The most distinctive feature of this site is an arginine on a helix of the target, held between the two chains of the antibody and met by acidic side chains from both. The target is a toxin of the VapC family, from a type II toxin-antitoxin system of Sphingomonas; the sequence used may be one domain of it.

Target: MRLLLDTHFLIWMVIDPGEIGRREKVLISRNDLVVSPVSIWELRNKWQKHGGNKSRRDLLDPSVALAYVIGTGLELAPLTGEDCAAALDTLMPHHDPFDEMLLIHAQRLGAKLLTRDTQLVDHPLAISA

The binder is an antibody Fv, numbered sequentially along each chain.

Starting design: VH: EVQLQQSGAELVKPGASVKLSCKASGYTFTSLLMYWVKQRPGQGPEWIGEILPGLGLVKFNEKFKSKATLTVDKSSSTAYIQLSSLTSEDSAVYYCSSESESDPLAFLMAYWGQGTTLTVSS VL: DVVMTQTPKFLLVSAGDRVTITCKASQSVKNSLAWYQQKPGQSPKLLIYYASSRYTGVPDRFTGSGYGTDFTFTISAVQAEDLAVYFCQQAYSDPWTFGGGTKLEIK

Structure prediction before any mutation:
């Protein structure tokens, strides 16, 4: 199957790969990985607001993240205007616009969102190890 | 048939660095975790760390994090361990090991290379 | 780190004897425990995983049991080819850790 990475997994792959557990590594190794521009946009938002805060572990320069995706040959799937207007077949338990767009993108791609978010792991389009 | 062929014995001086290799065959190199293990004579093995070759994702035993570097060359199905700032404490046999395709969630050290003897001597 | 205390350190037995080796973990590792055989001059060989599951091709005389902190490895009738060092290894918590080994010799 195709796994769409949530933004934290992209951060960990770039700057803290030891955070990725063995079960998650196996899941990653058995499937095709996809990155959404939604994650690059989420990184941009956090970077612009908090880029000087060295204590934040969820910060990554979006240009560095993009270079990693290109340099490793990970698929960067385009986000379309149709995707941005689409509805989820199954609603989310809460309103996070980045998580919603990641799920919508996964829905169109026929992918599952790889996440640890306990509010998302029961969603039919989400998967955790 | 799964085979892990390791590089030959090394004799090195203190303070040097060394790079040991492990060539894999008989399975999909990029899809299974590879492990590195140190064993000194008369002692139990020590887990150094692991690498997922497809993406180069590593994790280390904290004891070895500043000593060891794990890399791969996917085109040759070869994993490497580089050991830096060598001392006599680094003299050991070094093994690569891969997990089994049949039950990867068991996280087994199922296949082992023959080992590479490293001797650090003045 | 989880400390694996393996006993005994050495066994001298006769062919056909029953051998029992124990491992104690310093904290629970549930069933995430493996047993290895290492013959002289060879790399380790996986015998038992998940505390009690025999790996492919391992003879029935090798058995394992236990859960949590206390584990037992048994050879029901020792053969001459079983001369080796035996190690337990926990796979529950990073870093993975091994017991100090049990050297088995046969009269």
């Amino acid at each position: 199957m195709r796994l769409l990475l949530d933004t934290h997994f992209l951060i960990w792959m770039v700057i803290d790969p030891g955070e990725i557990g063995r079960r998650e590594k196996v899941l990653i190794s058995r499937n095709d990985l996809v990155v959404s521009p939604v994650s690059i946009w989420e990184l941009r938002n956090k970077w612009q607001k908090h880029g000087g805060n060295k204590s934040r572990r969820d910060l990554l320069d979006p240009s560095v993240a993009l270079a990693y995706v290109i340099g490793t040959g990970l698929e960067l799937a385009p986000l379309t205007g149709e995707d941005c207007a689409a509805a989820l077949d199954t609603l989310m338990p809460h309103h996070d616009p980045f998580d919603e767009m990641l799920l919508i993108h996964a829905q169109r791609l026929g992918a599952k969102l790889l996440t640890r978010d306990t509010q998302l792991v029961d969603h039919p389009l989400a998967i955790s190890a | 048939e799964v085979q892990l062929q390791q590089s030959g014995a090394e004799l090195v001086k203190p303070g040097a660095s060394v790079k040991l290799s492990c060539k894999a065959s008989g399975y999909t190199f990029t899809s299974l975790l590879m492990y590195w293990v140190k064993q000194r004579p008369g002692q139990g093995p020590e887990w150094i760390g692991e690498i997922l070759p497809g993406l180069g994702l590593v994790k280390f035993n904290e004891k070895f994090k500043s000593k060891a570097t794990l890399t791969v060359d996917k085109s040759s199905s070869t994993a490497y361990i580089q050991l830096s700032s060598l001392t006599s404490e680094d003299s050991a046999v070094y093994y690569c090991s891969s997990e089994s395709e049949s039950d990867p969630l068991a996280f087994l050290m199922a296949y082992w290379g023959q080992g590479t003897t490293l001797t650090v001597s003045s | 780190d989880v400390v694996m205390t393996q006993t005994p350190k050495f066994l001298l037995v006769s062919a056909g004897d029953r051998v029992t080796i124990t491992c104690k973990a310093s904290q629970s590792v549930k069933n995430s425990l493996a047993w290895y055989q290492q013959k002289p001059g060879q790399s380790p060989k996986l015998l038992i995983y998940y505390a009690s599951s025999r790996y492919t091709g391992v003879p029935d005389r090798f058995t394992g049991s236990g859960y949590g902190t206390d584990f037992t490895f048994t050879i029901s009738a020792v053969q001459a080819e079983d001369l080796a060092v035996y190690f337990c290894q926990q796979a529950y918590s990073d870093p993975w850790t091994f017991g100090g080994g049990t050297k088995l010799e046969i009269k």

The arginine is R22. In the starting design it formed salt bridges with E50 of VH (CDR-H2) and D94 of VL (CDR-L3), and L33 and F107 of VH and W96 of VL packed against it. Around it the surface is strongly basic, with R23, K25 and R30 close by, while V26, I20 and M13 offer greasier patches. CDR-H2 covered much of this ground: L52 lay on K25 and S29, L57 on M13, I20 and K25, and K59 on G18. In CDR-H3, L105 packed on V26 and P104 on R30. Structures and binding effects alike were computed, the latter from a model's assessment of the interface, and neither was measured. Whether any of these designs binds in reality is unknown.

The first design carried the substitution L52P in CDR-H2 of VH. The binder bearing L52P was predicted to engage the target far less tightly than the starting design, which therefore remained the working design. L52 had packed on K25 and S29; P52 could not be placed with any confidence. Proline is rigid and restricts the backbone, which may have disturbed the loop, though without a reliable pose this is only an inference.

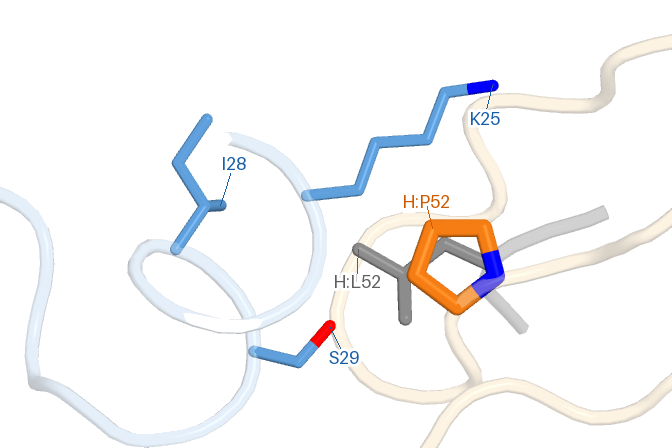
Close-up of VH L52P, with the old side chain in gray, the new one in orange and target residues K25, I28 and S29 in blue. These views use one predicted model apiece and draw its polar contacts as dashes; some don't hold up in repeat predictions, and the text doesn't count them.

The next substitution was F107V, in CDR-H3 of VH. The variant was predicted to bind about as strongly as the working design, and was not carried forward. F107 had packed on R22, R23 and V26, whereas the smaller V107 kept no lasting contact. Elsewhere, L55 came to pack on M13, E99 formed a salt bridge with R30, and S100 made a backbone hydrogen bond to R30, while K59 left G18. The new contacts, notably the pairing of opposite charges at R30, probably offset the lost aromatic surface.

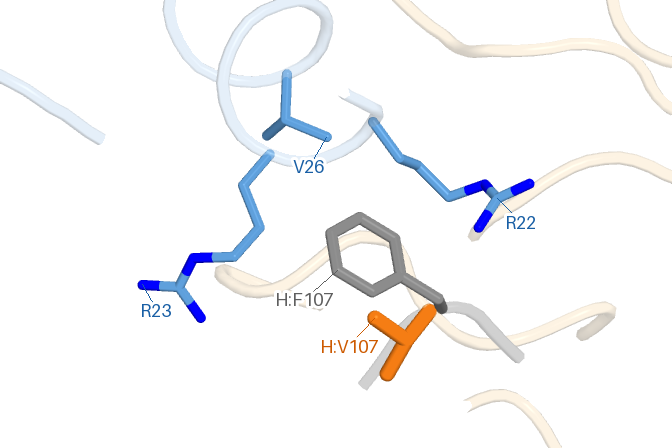
Close-up of VH F107V beside target residues R22, R23 and V26.

Two substitutions were then combined, L33Y in CDR-H1 of VH and W96L in CDR-L3 of VL. Together, L33Y/W96L was predicted to make binding no different, to within a small margin, and the working design stood. Y33 gave up the packing of L33 on R22, but its side chain hydrogen-bonded to the backbone of K25 and packed on K25 and S29. In VL, L96 still packed on R22, as W96 had. L55 gained a backbone hydrogen bond to Y68 and packing on L74. Against this, S31 lost its backbone hydrogen bond to S29, E50 its packing on R22 and L52 its packing on K25, and K59 came close to the like charge of K25. Gains and losses appear to have balanced, but the pair cannot be separated.

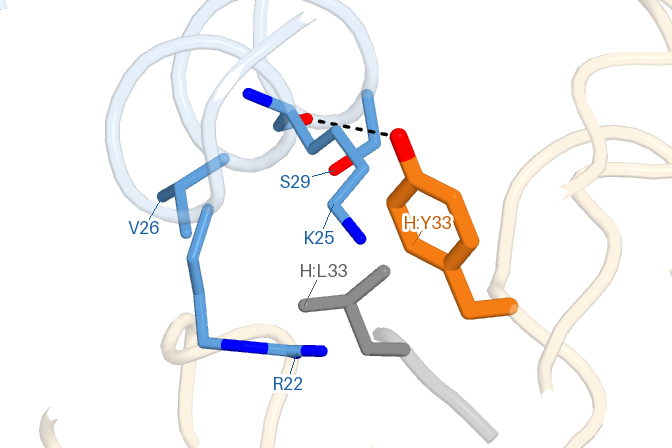
Close-up of VH L33Y, with target residues R22, K25, V26 and S29.

The following design joined L52D in CDR-H2 to L105I in CDR-H3, both in VH. With L52D/L105I, the binder was expected to bind far less tightly than the working design, which was kept. L52 had packed on K25 and S29, and L105 on V26; neither D52 nor I105 settled into a trustworthy position. An acid beside K25 might have been expected to help, so the contacts do not explain the result, nor do they show which substitution was responsible.

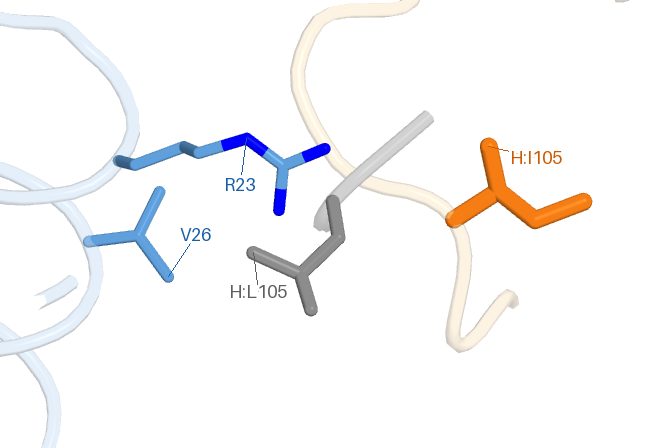
Close-up of VH L105I, the variant laid onto the earlier design's pose, with target residues R23 and V26.

L105I appeared again, this time with L55K in CDR-H2 of VH. The binder bearing L55K/L105I was predicted to engage the target far less tightly than the working design, and was set aside. L55 had only grazed M13, I28, L33, Y68 and L74, and the model gave no dependable placement for K55 or I105. Those neighbors are largely hydrophobic, a poor setting for a lysine's charge, but L105I may have contributed as well.

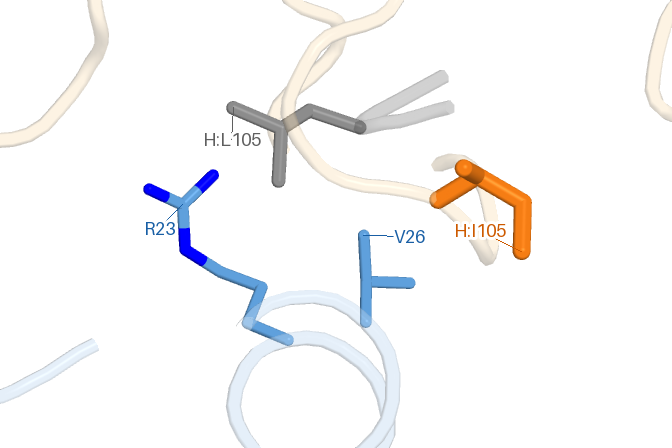
Close-up of VH L105I, with target residues R23 and V26.

F107 was substituted a second time, now as F107H. The variant was predicted to bind far less strongly than the working design, which again went unchanged. F107 packed on R22, R23 and V26, while the position of H107 was left unresolved. Histidine is more polar than either phenylalanine or valine, and that may suit this spot poorly; loss of size alone is an unlikely reason, since V107 was tolerated.

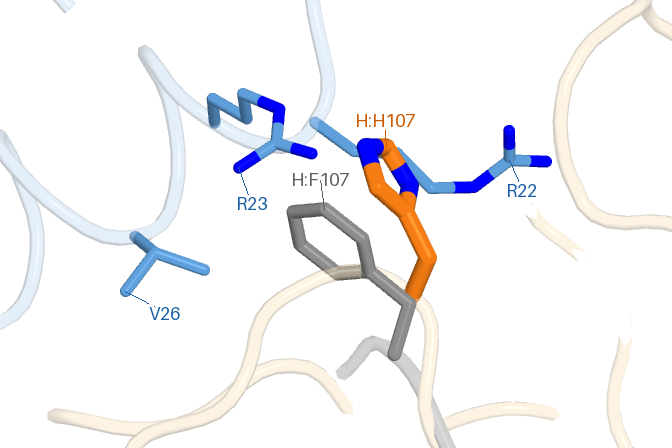
Close-up of VH F107H, with target residues R22, R23 and V26.

Next came Y35N in CDR-H1 together with E101D in CDR-H3, both in VH. Y35N/E101D was predicted to make binding much weaker, and the working design was retained. Y35 had only brushed R22, and E101 had held no steady contact. Neither replacement was modeled reliably. Asparagine lacks the aromatic ring of tyrosine, but such slight starting contacts do not account for so large a loss, and the two substitutions remain entangled.

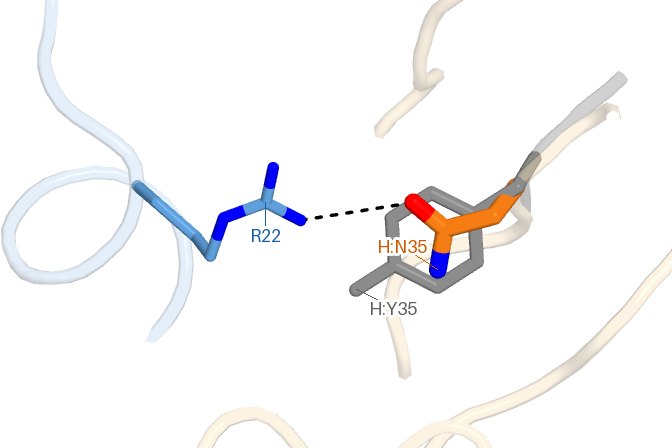
Close-up of VH Y35N, with target residue R22.

E101 was then changed alone, to arginine. With E101R, the binder was expected to bind less tightly than the working design, and the substitution was dropped. E101 had made no lasting contact, and R101 had no well-defined pose. A likely reason is charge: the change placed a positive side chain in a loop facing an already basic surface.

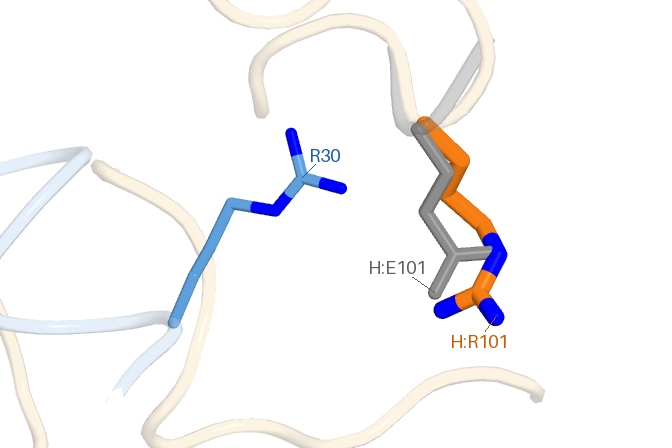
Close-up of VH E101R, with target residue R30.

The next design returned to position 52 of VH with L52Q. The binder bearing L52Q was predicted to engage the target far more tightly than the starting design, and it became the working design. Q52 kept the packing on K25 and exchanged the packing on S29 for a hydrogen bond to it. Around it, L33 gained packing on V26, E50 on K25 and L55 on M13, while S31 lost its backbone hydrogen bond to S29 and K59 its packing on G18. The gain probably reflects a side chain that is polar, like S29, yet long enough to cover K25.

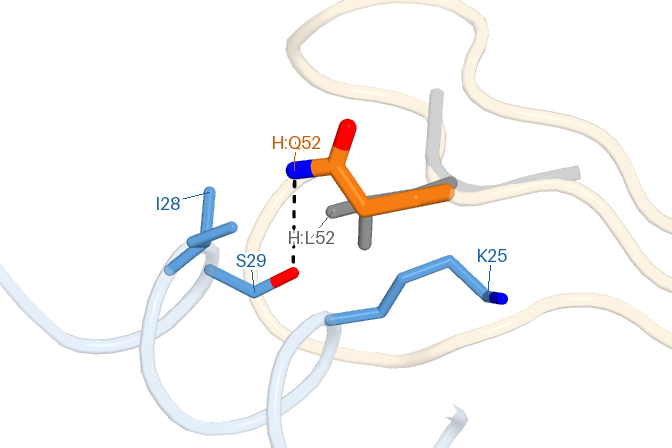
Close-up of VH L52Q, with target residues K25, I28 and S29.

On this new background, P104D was introduced in CDR-H3 of VH. The variant was predicted to bind less strongly than the working design and was not adopted. P104 had packed on R30; D104 held no steady contact, although its neighbor D103 formed a salt bridge with R30. The contacts therefore offer a loss and a gain, and do not explain why the balance was unfavorable.

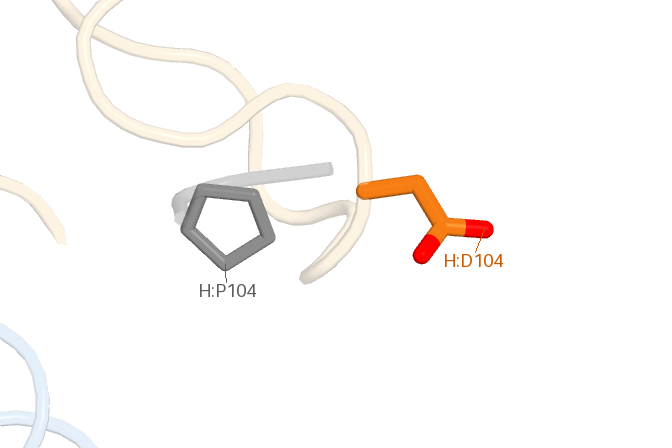
Close-up of VH P104D, the old binder laid onto the new pose, with no target residue close enough to be drawn.

S31E in CDR-H1 was paired with A106I in CDR-H3, both in VH. S31E/A106I was predicted to make binding far weaker, so the L52Q design stayed in place. S31 had lightly touched S29 and R30, and A106 had touched nothing steadily; the poses of E31 and I106 were both uncertain. Glutamate is bulkier than serine and may have fitted badly, but its charge should have been welcome near R30, and the contacts do not settle the matter.

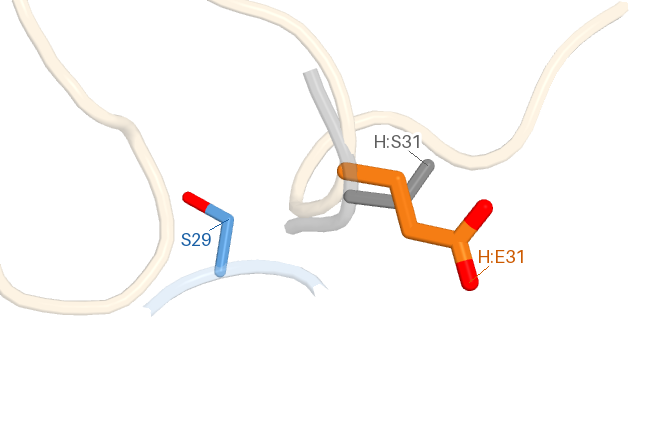
Close-up of VH S31E, with target residue S29.

A106I then recurred beside G54R in CDR-H2 of VH. With G54R/A106I, the binder was expected to bind more tightly than the L52Q design, and both substitutions were carried forward. G54 had made no steady contact. The side chain of R54 hydrogen-bonded to the backbone of I28, S29 and N31 and packed on S29 and L33. Q52 added a hydrogen bond from its side chain to the backbone of K25 and packing on S29, and K59 again packed on G18. I106 still touched nothing steadily, so the long, polar arginine is the likelier source of the gain, though the pair was not separated.

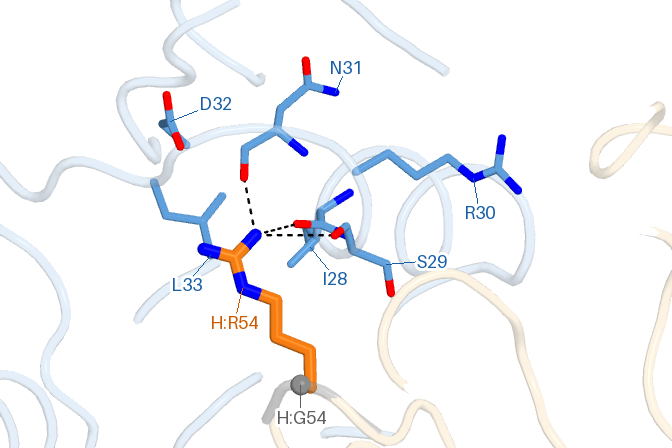
Close-up of VH G54R, with target residues I28, S29, R30, N31, D32 and L33.

Position 58, also in CDR-H2 of VH, was changed by V58P. The binder bearing V58P was predicted to engage the target less tightly than the working design, which was left as it was. V58 had skimmed P17 and G18, and P58 did pack on P17. However, E50 and L57 both lost their packing on K25. The rigidity of proline may have shifted its neighbors, at a cost greater than the small local gain.

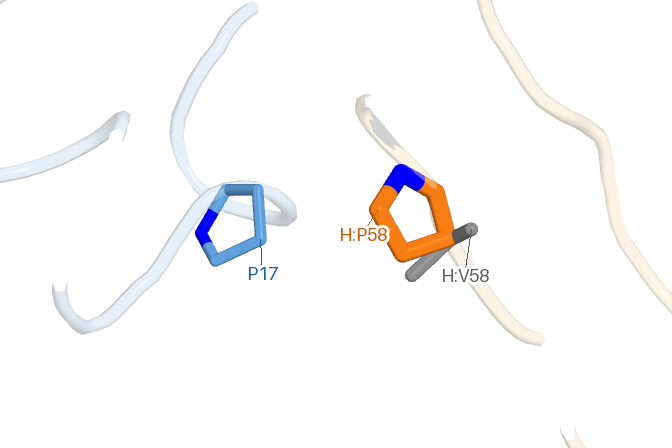
Close-up of VH V58P, with target residue P17.

L32S in CDR-H1 was combined with L55F in CDR-H2, both in VH. The L32S/L55F variant was predicted to bind more strongly than the working design, and replaced it. L32 had merely touched R30, whereas S32 hydrogen-bonded to it. L55 had packed on M13 alone; F55 packed on M13, I28, L33 and L74. Y35 also gained packing on R22, while R54 lost its packing on L33 and P104 its packing on R30. A larger aromatic surface among hydrophobic residues, and a polar group beside R30, are both plausible reasons, and their shares cannot be told apart.

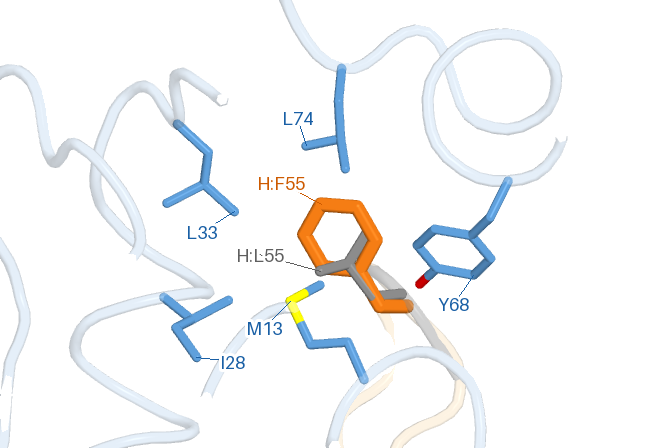
Close-up of VH L55F, with target residues M13, I28, L33, Y68 and L74.

This was the best design overall, predicted to bind far more tightly than the starting one. It carried L32S, L52Q, G54R, L55F and A106I, all in VH.

Best design: VH: EVQLQQSGAELVKPGASVKLSCKASGYTFTSSLMYWVKQRPGQGPEWIGEIQPRFGLVKFNEKFKSKATLTVDKSSSTAYIQLSSLTSEDSAVYYCSSESESDPLIFLMAYWGQGTTLTVSS VL: DVVMTQTPKFLLVSAGDRVTITCKASQSVKNSLAWYQQKPGQSPKLLIYYASSRYTGVPDRFTGSGYGTDFTFTISAVQAEDLAVYFCQQAYSDPWTFGGGTKLEIK

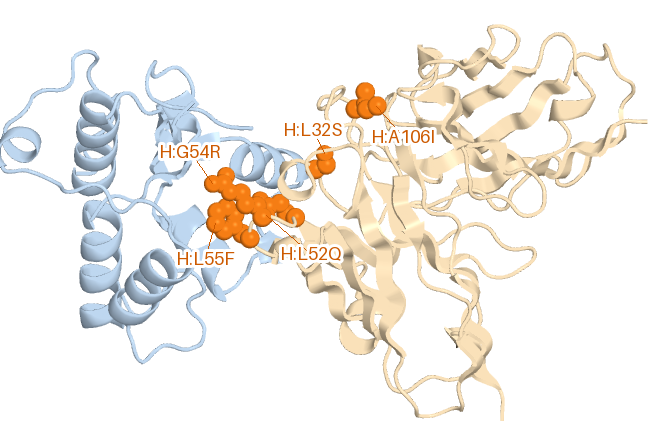
The whole complex of the best design, target in pale blue and binder in pale orange, with the side chains that differ from the starting design shown as orange spheres.

Taken together, the predictions favored a binder that met the basic helix with acids and reached the neighboring backbone with polar side chains. E50 of VH and D94 of VL kept their salt bridges with R22, and E50 also paired with K25; neither acid was varied, so their importance is inferred from the contacts. At VH position 52, a long, uncharged polar side chain was favored: glutamine surpassed leucine, proline did badly, and aspartate did badly in company with L105I. At position 54 a long side chain able to hydrogen-bond to the backbone of I28, S29 and N31 appeared to suit the site, and at position 55 a large hydrophobic one, preferably aromatic; lysine there fared poorly, again alongside L105I. Serine at position 32 may have helped through R30.

Position 107 accepted phenylalanine or valine but not histidine, and position 33 accepted tyrosine when W96L was also present. The predictions advised against proline at 58, arginine at 101 and aspartate at 104. Glutamate at 31 is also best avoided, since its partner A106I was tolerated in another pairing. Y35N with E101D, and L105I in either of its pairings, remain suspect without being individually condemned.